Reshaping a minibinder against a MerR family regulator

The starting design is a 65-residue helical minibinder whose second and third helices lie against a MerR family transcriptional regulator from Pseudomonadota. All structures and effects here come from computer prediction, not measurement.

Target: MIEGNPQPLAIASKVLAPDTLSALRRHPYHLVGWRIADRWAFDQPERLRALEAEGEILVLIRLLEQQQIEHEALLDSVEEQRAGMSPTEVLFQRGIELRL

Starting binder: MSYKERNEELFRELEEMREEVEDEHIKRNVRKLIKYLRKIAKKDPERTPRYAKLAIKIVKLLINS

The binder covers a hydrophobic patch formed by target Ile57, Leu58, Leu60, Ile61 and Leu64, and makes polar contacts with target Asp19, Arg26, Glu56 and Glu65. Each mutant is built on and compared with the reference, the best design so far. Residues below are the binder's unless marked as the target's.

Problem: Rate lysine in place of Leu54 as a change to binding.

Solution: Very harmful, the prediction says. Leu54, on helix 3, rests against target Ile61 and Glu65, and the mutant finds no reliable pose. This starting interface may depend on that hydrophobic contact.

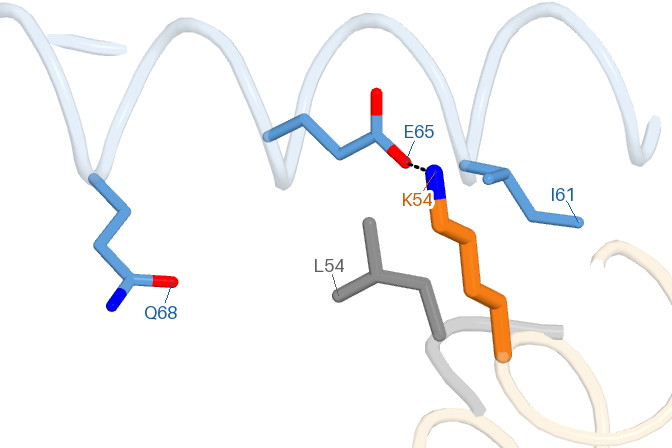
Lysine in place of Leu54 near target Ile61 and Glu65, with the old side chain gray, the new orange and target residues blue. In every panel, a dashed line is a polar contact in that particular model; the discussion ignores those that don't recur across predictions.

Problem: Would lysine in place of Leu54, with valine in place of Ala55, help or hurt?

Solution: Hurt badly, as modelled. Both original helix 3 residues touch target Ile61. Placement is again uncertain, so the bulkier valine offers no evident rescue.

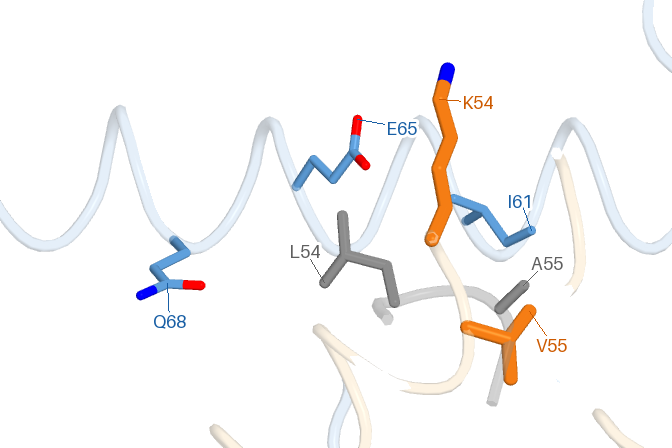
Lysine and valine in place of Leu54 and Ala55, near target Ile61 and Glu65.

Problem: Is leucine in place of Tyr36, with tryptophan in place of Leu54, a downgrade?

Solution: Yes, a predicted downgrade. Tyr36, on helix 2, lies against target Glu54 and Leu58. Both replacements are hydrophobic but differently shaped, and without a dependable pose neither can be singled out.

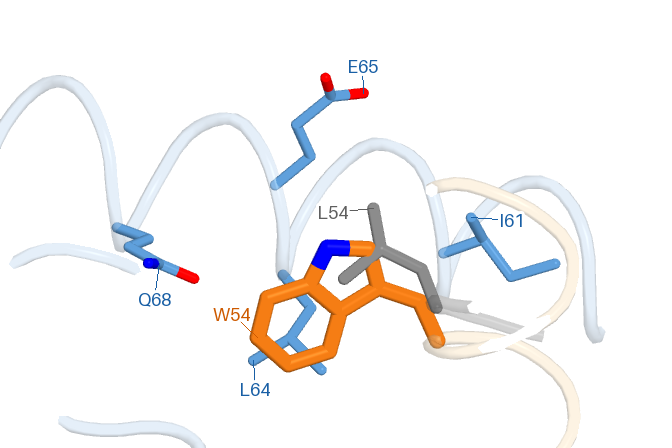
Tryptophan in place of Leu54, near target Ile61, Leu64 and Glu65.

Problem: Assess whether phenylalanine in place of Tyr36, with leucine in place of Ala55, gains or loses affinity.

Solution: A large loss is expected. One substitution removes a hydroxyl, while the other adds bulk facing target Ile61. Crowding is possible, but the pose is too uncertain to show it.

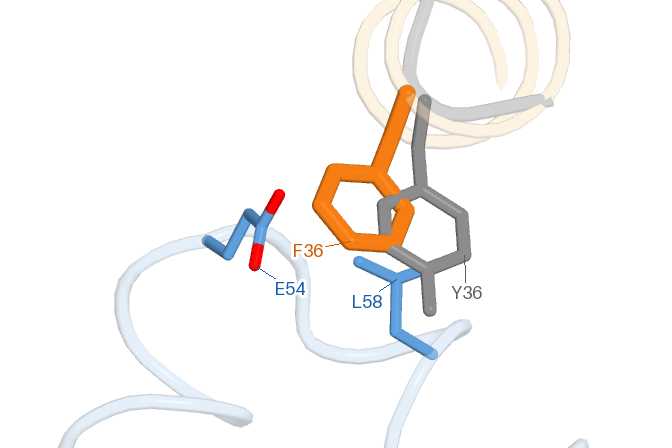
Phenylalanine in place of Tyr36, overlaid on the earlier pose near target Glu54 and Leu58.

Problem: Sort threonine in place of Leu33, leucine in place of Ile58 and asparagine in place of Ser65 as stronger, weaker or unchanged.

Solution: Weaker, by prediction. Leu33 covers target Ile57 and Ile61, Ile58 covers target Leu60, Ile61 and Leu64, and terminal Ser65 hydrogen-bonds to target Arg26. No clear pose emerges, perhaps because the hydrophobic fit is disturbed.

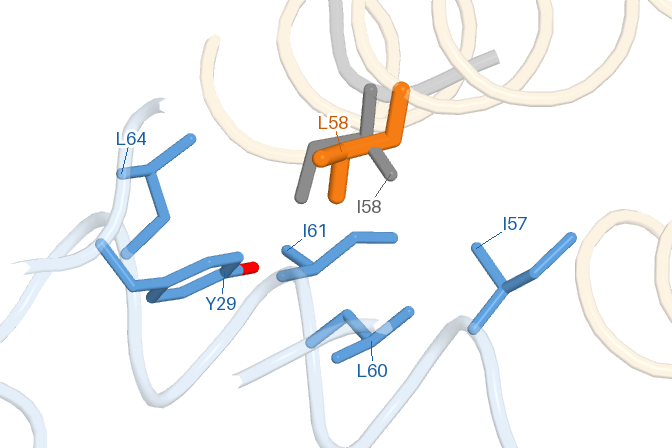
Leucine in place of Ile58, near target Leu60, Ile61 and Leu64.

Problem: Rate arginine in place of Lys39.

Solution: Beneficial, the prediction says. Lys39, on helix 2, has no lasting target contact, whereas arginine forms a salt bridge with target Glu54, probably helped by its reach and broad charged tip. Leu62 also gains contact with target Leu60. This mutant becomes the reference.

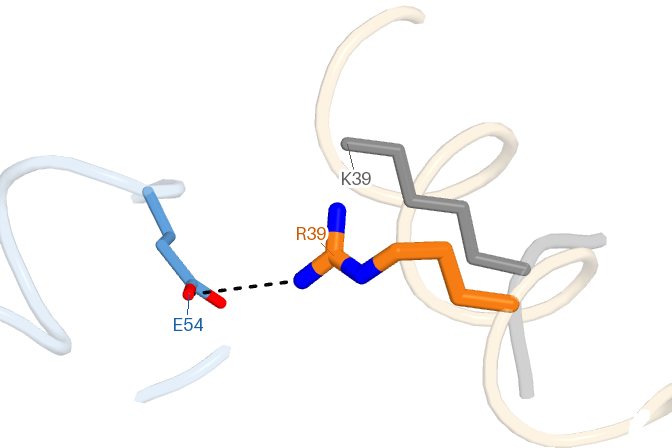
Arginine in place of Lys39, near target Glu54.

Problem: Would methionine in place of Leu54, with threonine in place of Ile58, help or hurt?

Solution: Hurt greatly, as computed. Leu54 meets target Ile61, and Ile58 meets target Leu60 and Leu64. The mutant has no settled placement. Threonine's hydroxyl may suit those leucines poorly, though methionine could share the blame.

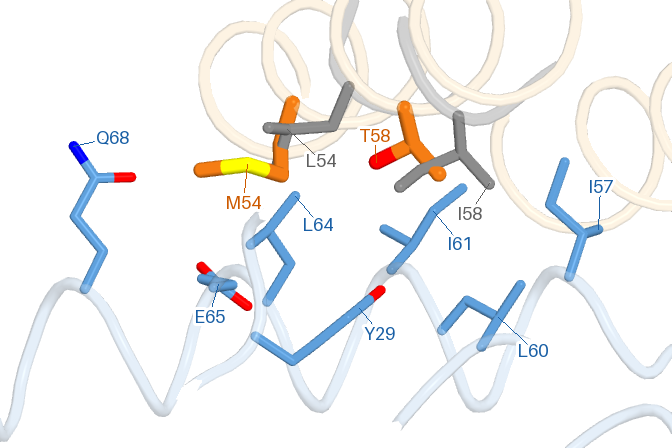
Methionine and threonine in place of Leu54 and Ile58, near target Leu60, Ile61 and Leu64.

Problem: Should arginine in place of Lys32 count as a downgrade?

Solution: Yes, in the prediction. On helix 2, lysine grazes target Ala53, Glu54 and Gly55, and arginine grazes only the first two. Elsewhere, His25 loses its hydrogen bond to target Asp19, which may account for the decline.

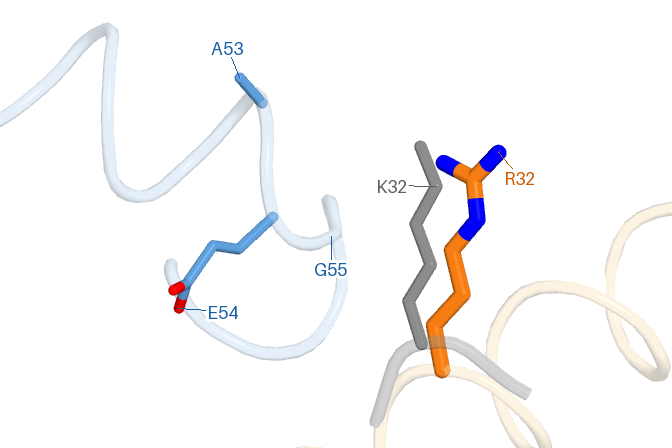
Arginine in place of Lys32, near target Ala53, Glu54 and Gly55.

Problem: Assess the affinity with glutamine in place of both Asn29 and Ser65.

Solution: A large gain is expected. On helix 2, Gln29 keeps the hydrogen bond to the target Glu56 backbone and the contact with target Ile57, and now also leans on Glu56 itself. Gln65 rests on target Arg26, which serine only brushes in the reference. Lys32 gains a hydrogen bond to the target Ala53 backbone, while Leu33 leaves target Ile61. The longer side chains plausibly fill gaps, and both enter the reference.

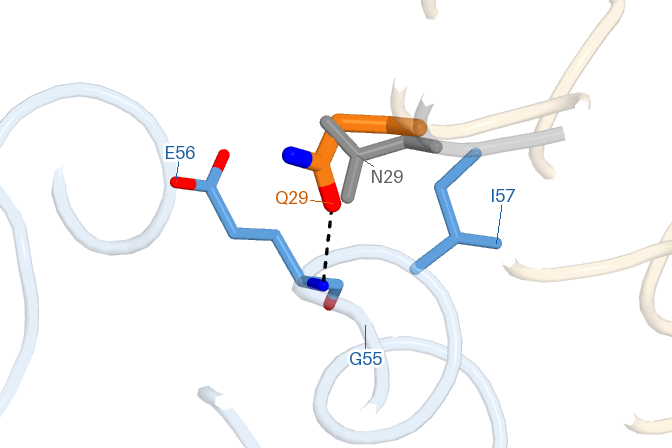
Glutamine in place of Asn29, near target Glu56 and Ile57.

Problem: Sort lysine in place of His25, leucine in place of Val30 and valine in place of Tyr36, all on helix 2, as stronger, weaker or unchanged.

Solution: Much weaker, as modelled. Lysine trades histidine's hydrogen bonds with target Asp19 and Glu56 for a salt bridge to Asp19 alone. Position 30 still only skims target Ile57, and Val36 keeps target Leu58 but loses target Glu54. The Lys32 hydrogen bond also goes. These losses seem to outweigh new contacts from Leu33 and Ala55 to target Ile61.

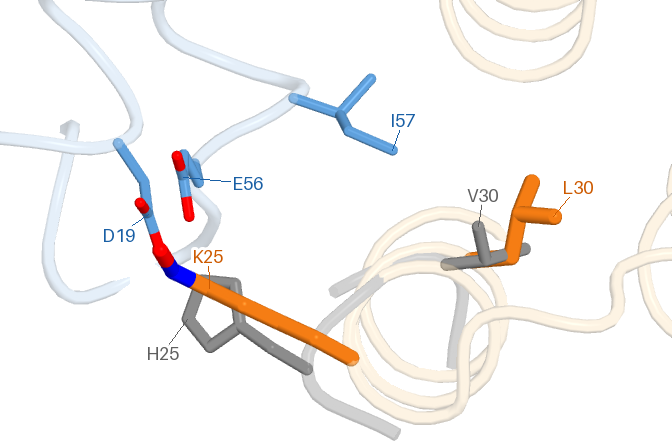
Lysine and leucine in place of His25 and Val30, near target Asp19, Glu56 and Ile57.

Problem: Rate phenylalanine in place of Tyr3, with glutamate in place of Arg47.

Solution: Neutral, by prediction. These positions, on helices 1 and 3, have no regular target contact before or after, which probably explains why even a charge reversal is tolerated. The reference stays.

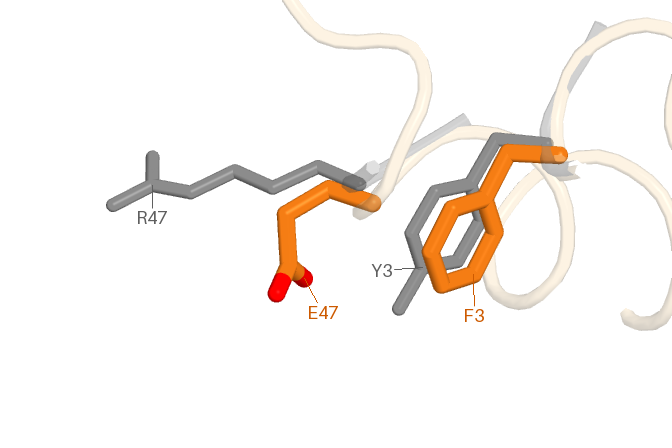
Phenylalanine and glutamate in place of Tyr3 and Arg47, with no target residue close enough to draw.

Problem: Would lysine in place of Leu54 help or hurt the present reference?

Solution: Neither, as computed. Lysine gives up target Ile61 and forms a salt bridge with target Glu65, while Arg50 loses its own bridge to that glutamate. The improved interface may now absorb a substitution that the start cannot. It is not kept.

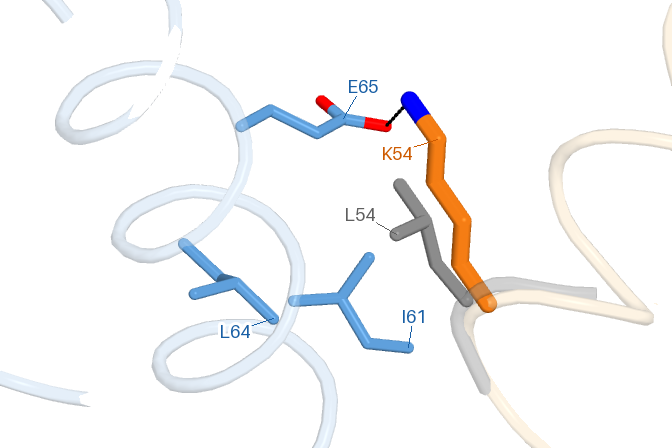
Lysine in place of Leu54, near target Ile61, Leu64 and Glu65.

Problem: Is the mutant with proline in place of Gln29, glutamate in place of Leu33 and leucine in place of Ile58 a downgrade?

Solution: Yes, a steep predicted one, with no trustworthy pose. Proline cannot supply glutamine's hydrogen bond and may bend helix 2, while glutamate puts charge where leucine meets target Ile57. The reshaping at position 58 could also contribute.

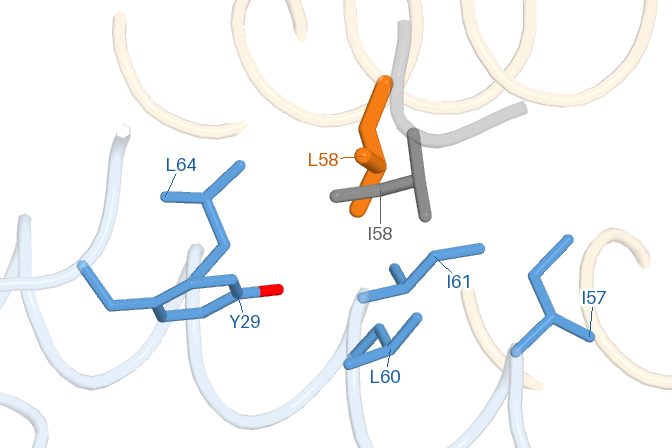
Leucine in place of Ile58, near target Leu60, Ile61 and Leu64.

Problem: Assess the affinity with leucine in place of Tyr36 and phenylalanine in place of Tyr51.

Solution: A large loss is expected. Tyr51, on helix 3, lies against target Ile61, Arg62 and Glu65 and hydrogen-bonds to that glutamate. Phenylalanine, lacking the hydroxyl, keeps only Ile61. Leu36 retains target Leu58 but not target Glu54, and the Arg39 salt bridge disappears. Both acidic sites seem less well held.

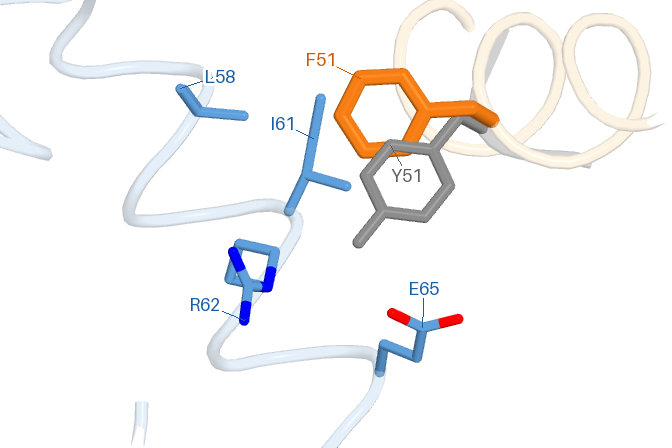
Phenylalanine in place of Tyr51, near target Ile61, Arg62 and Glu65.

Problem: Sort proline in place of Gln29, with valine in place of Ile58, as stronger, weaker or unchanged.

Solution: Far weaker, by prediction, and its placement is unresolved. Proline again removes the side chain bonded to target Glu56, and valine offers the hydrophobic patch less surface. Either could be responsible.

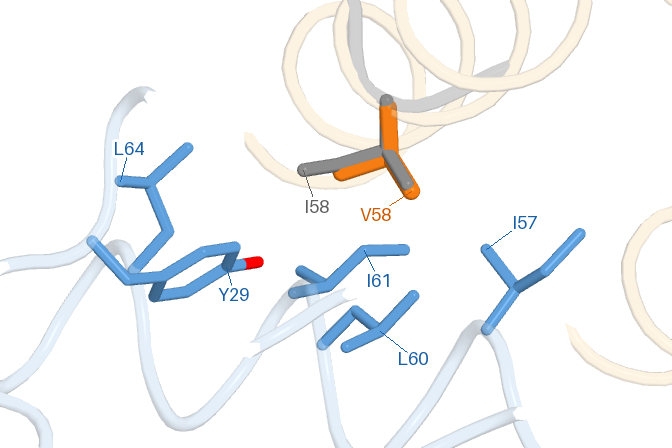
Valine in place of Ile58, overlaid on the earlier pose near target Leu60, Ile61 and Leu64.

Problem: Rate asparagine in place of Tyr51.

Solution: Harmful, the prediction says. Asparagine only brushes target Ile61 and loses target Arg62 and Glu65, suggesting that polarity needs the ring's reach here. Lys32 also swaps its hydrogen bond for contact with target Gly55.

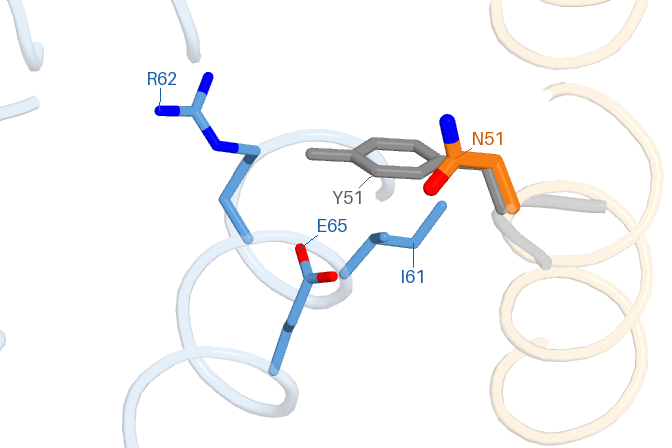
Asparagine in place of Tyr51, near target Ile61, Arg62 and Glu65.

Problem: Would methionine in place of Val30, histidine in place of Tyr36 and tryptophan in place of Ile58 help or hurt?

Solution: Hurt severely, as modelled. Tryptophan may be too large for isoleucine's seat on the hydrophobic patch, but with several substitutions and no firm pose, the cause remains open.

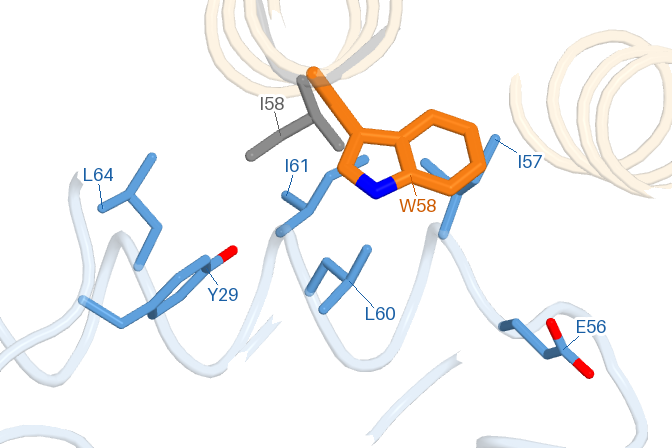
Tryptophan in place of Ile58, overlaid on the earlier pose near target Leu60, Ile61 and Leu64.

Problem: Is the mutant with alanine in place of Tyr36, glycine in place of Ala55 and methionine in place of Leu61 a downgrade?

Solution: No, a predicted upgrade. Ala36 keeps target Leu58 while giving up target Glu54, and Gly55 skims target Ile57 and Ile61. On helix 3, Leu61 touches target Pro28, whereas methionine lies against target Arg26 and makes a backbone hydrogen bond with it. Leu54 gains target Leu64 and Lys32 gains target Gly55, though Leu62 loses target Leu60. Smaller side chains may let the helices settle differently, but no substitution can be credited alone. All three are kept.

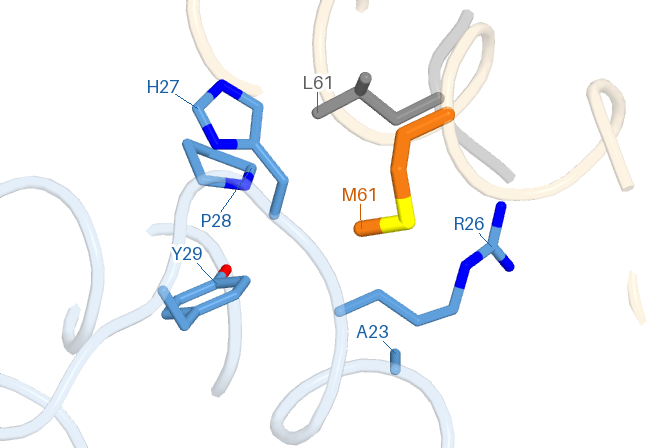
Methionine in place of Leu61, near target Arg26 and Pro28.

That mutant is the best design overall, predicted to bind far better than the start through a confidently modelled interface. It carries Gln29, Ala36, Arg39, Gly55, Met61 and Gln65.

Final binder: MSYKERNEELFRELEEMREEVEDEHIKRQVRKLIKALRRIAKKDPERTPRYAKLGIKIVKMLINQ

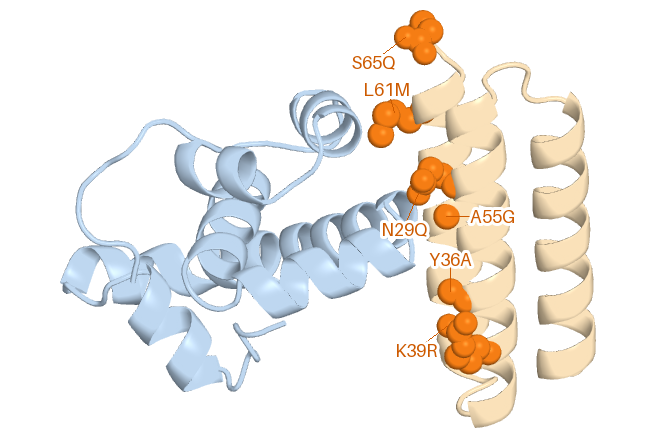
The final complex, with the target pale blue, the binder pale orange and side chains that differ from the start as orange spheres.

The predictions favor a hydrophobic center with a polar rim. Leu33, Leu54, Ile58 and Leu62 cover the target patch from Ile57 to Leu64. Around them, the favored partners are His25 for target Asp19 and Glu56, Gln29 and Lys32 for the target backbone, Arg39 for target Glu54, and Arg50 and the long, hydroxyl-tipped Tyr51 for target Glu65. Flexible Met61 suits the loop at target Arg26, and positions 36 and 55 can be small alongside it.

The predictions disfavor arginine at 32 and a short side chain at 51, while lysine at 54 is tolerated only in the improved interface. Proline at 29, polar residues at 33 and any replacement of Ile58 also look risky, although these appear only in combination with other substitutions.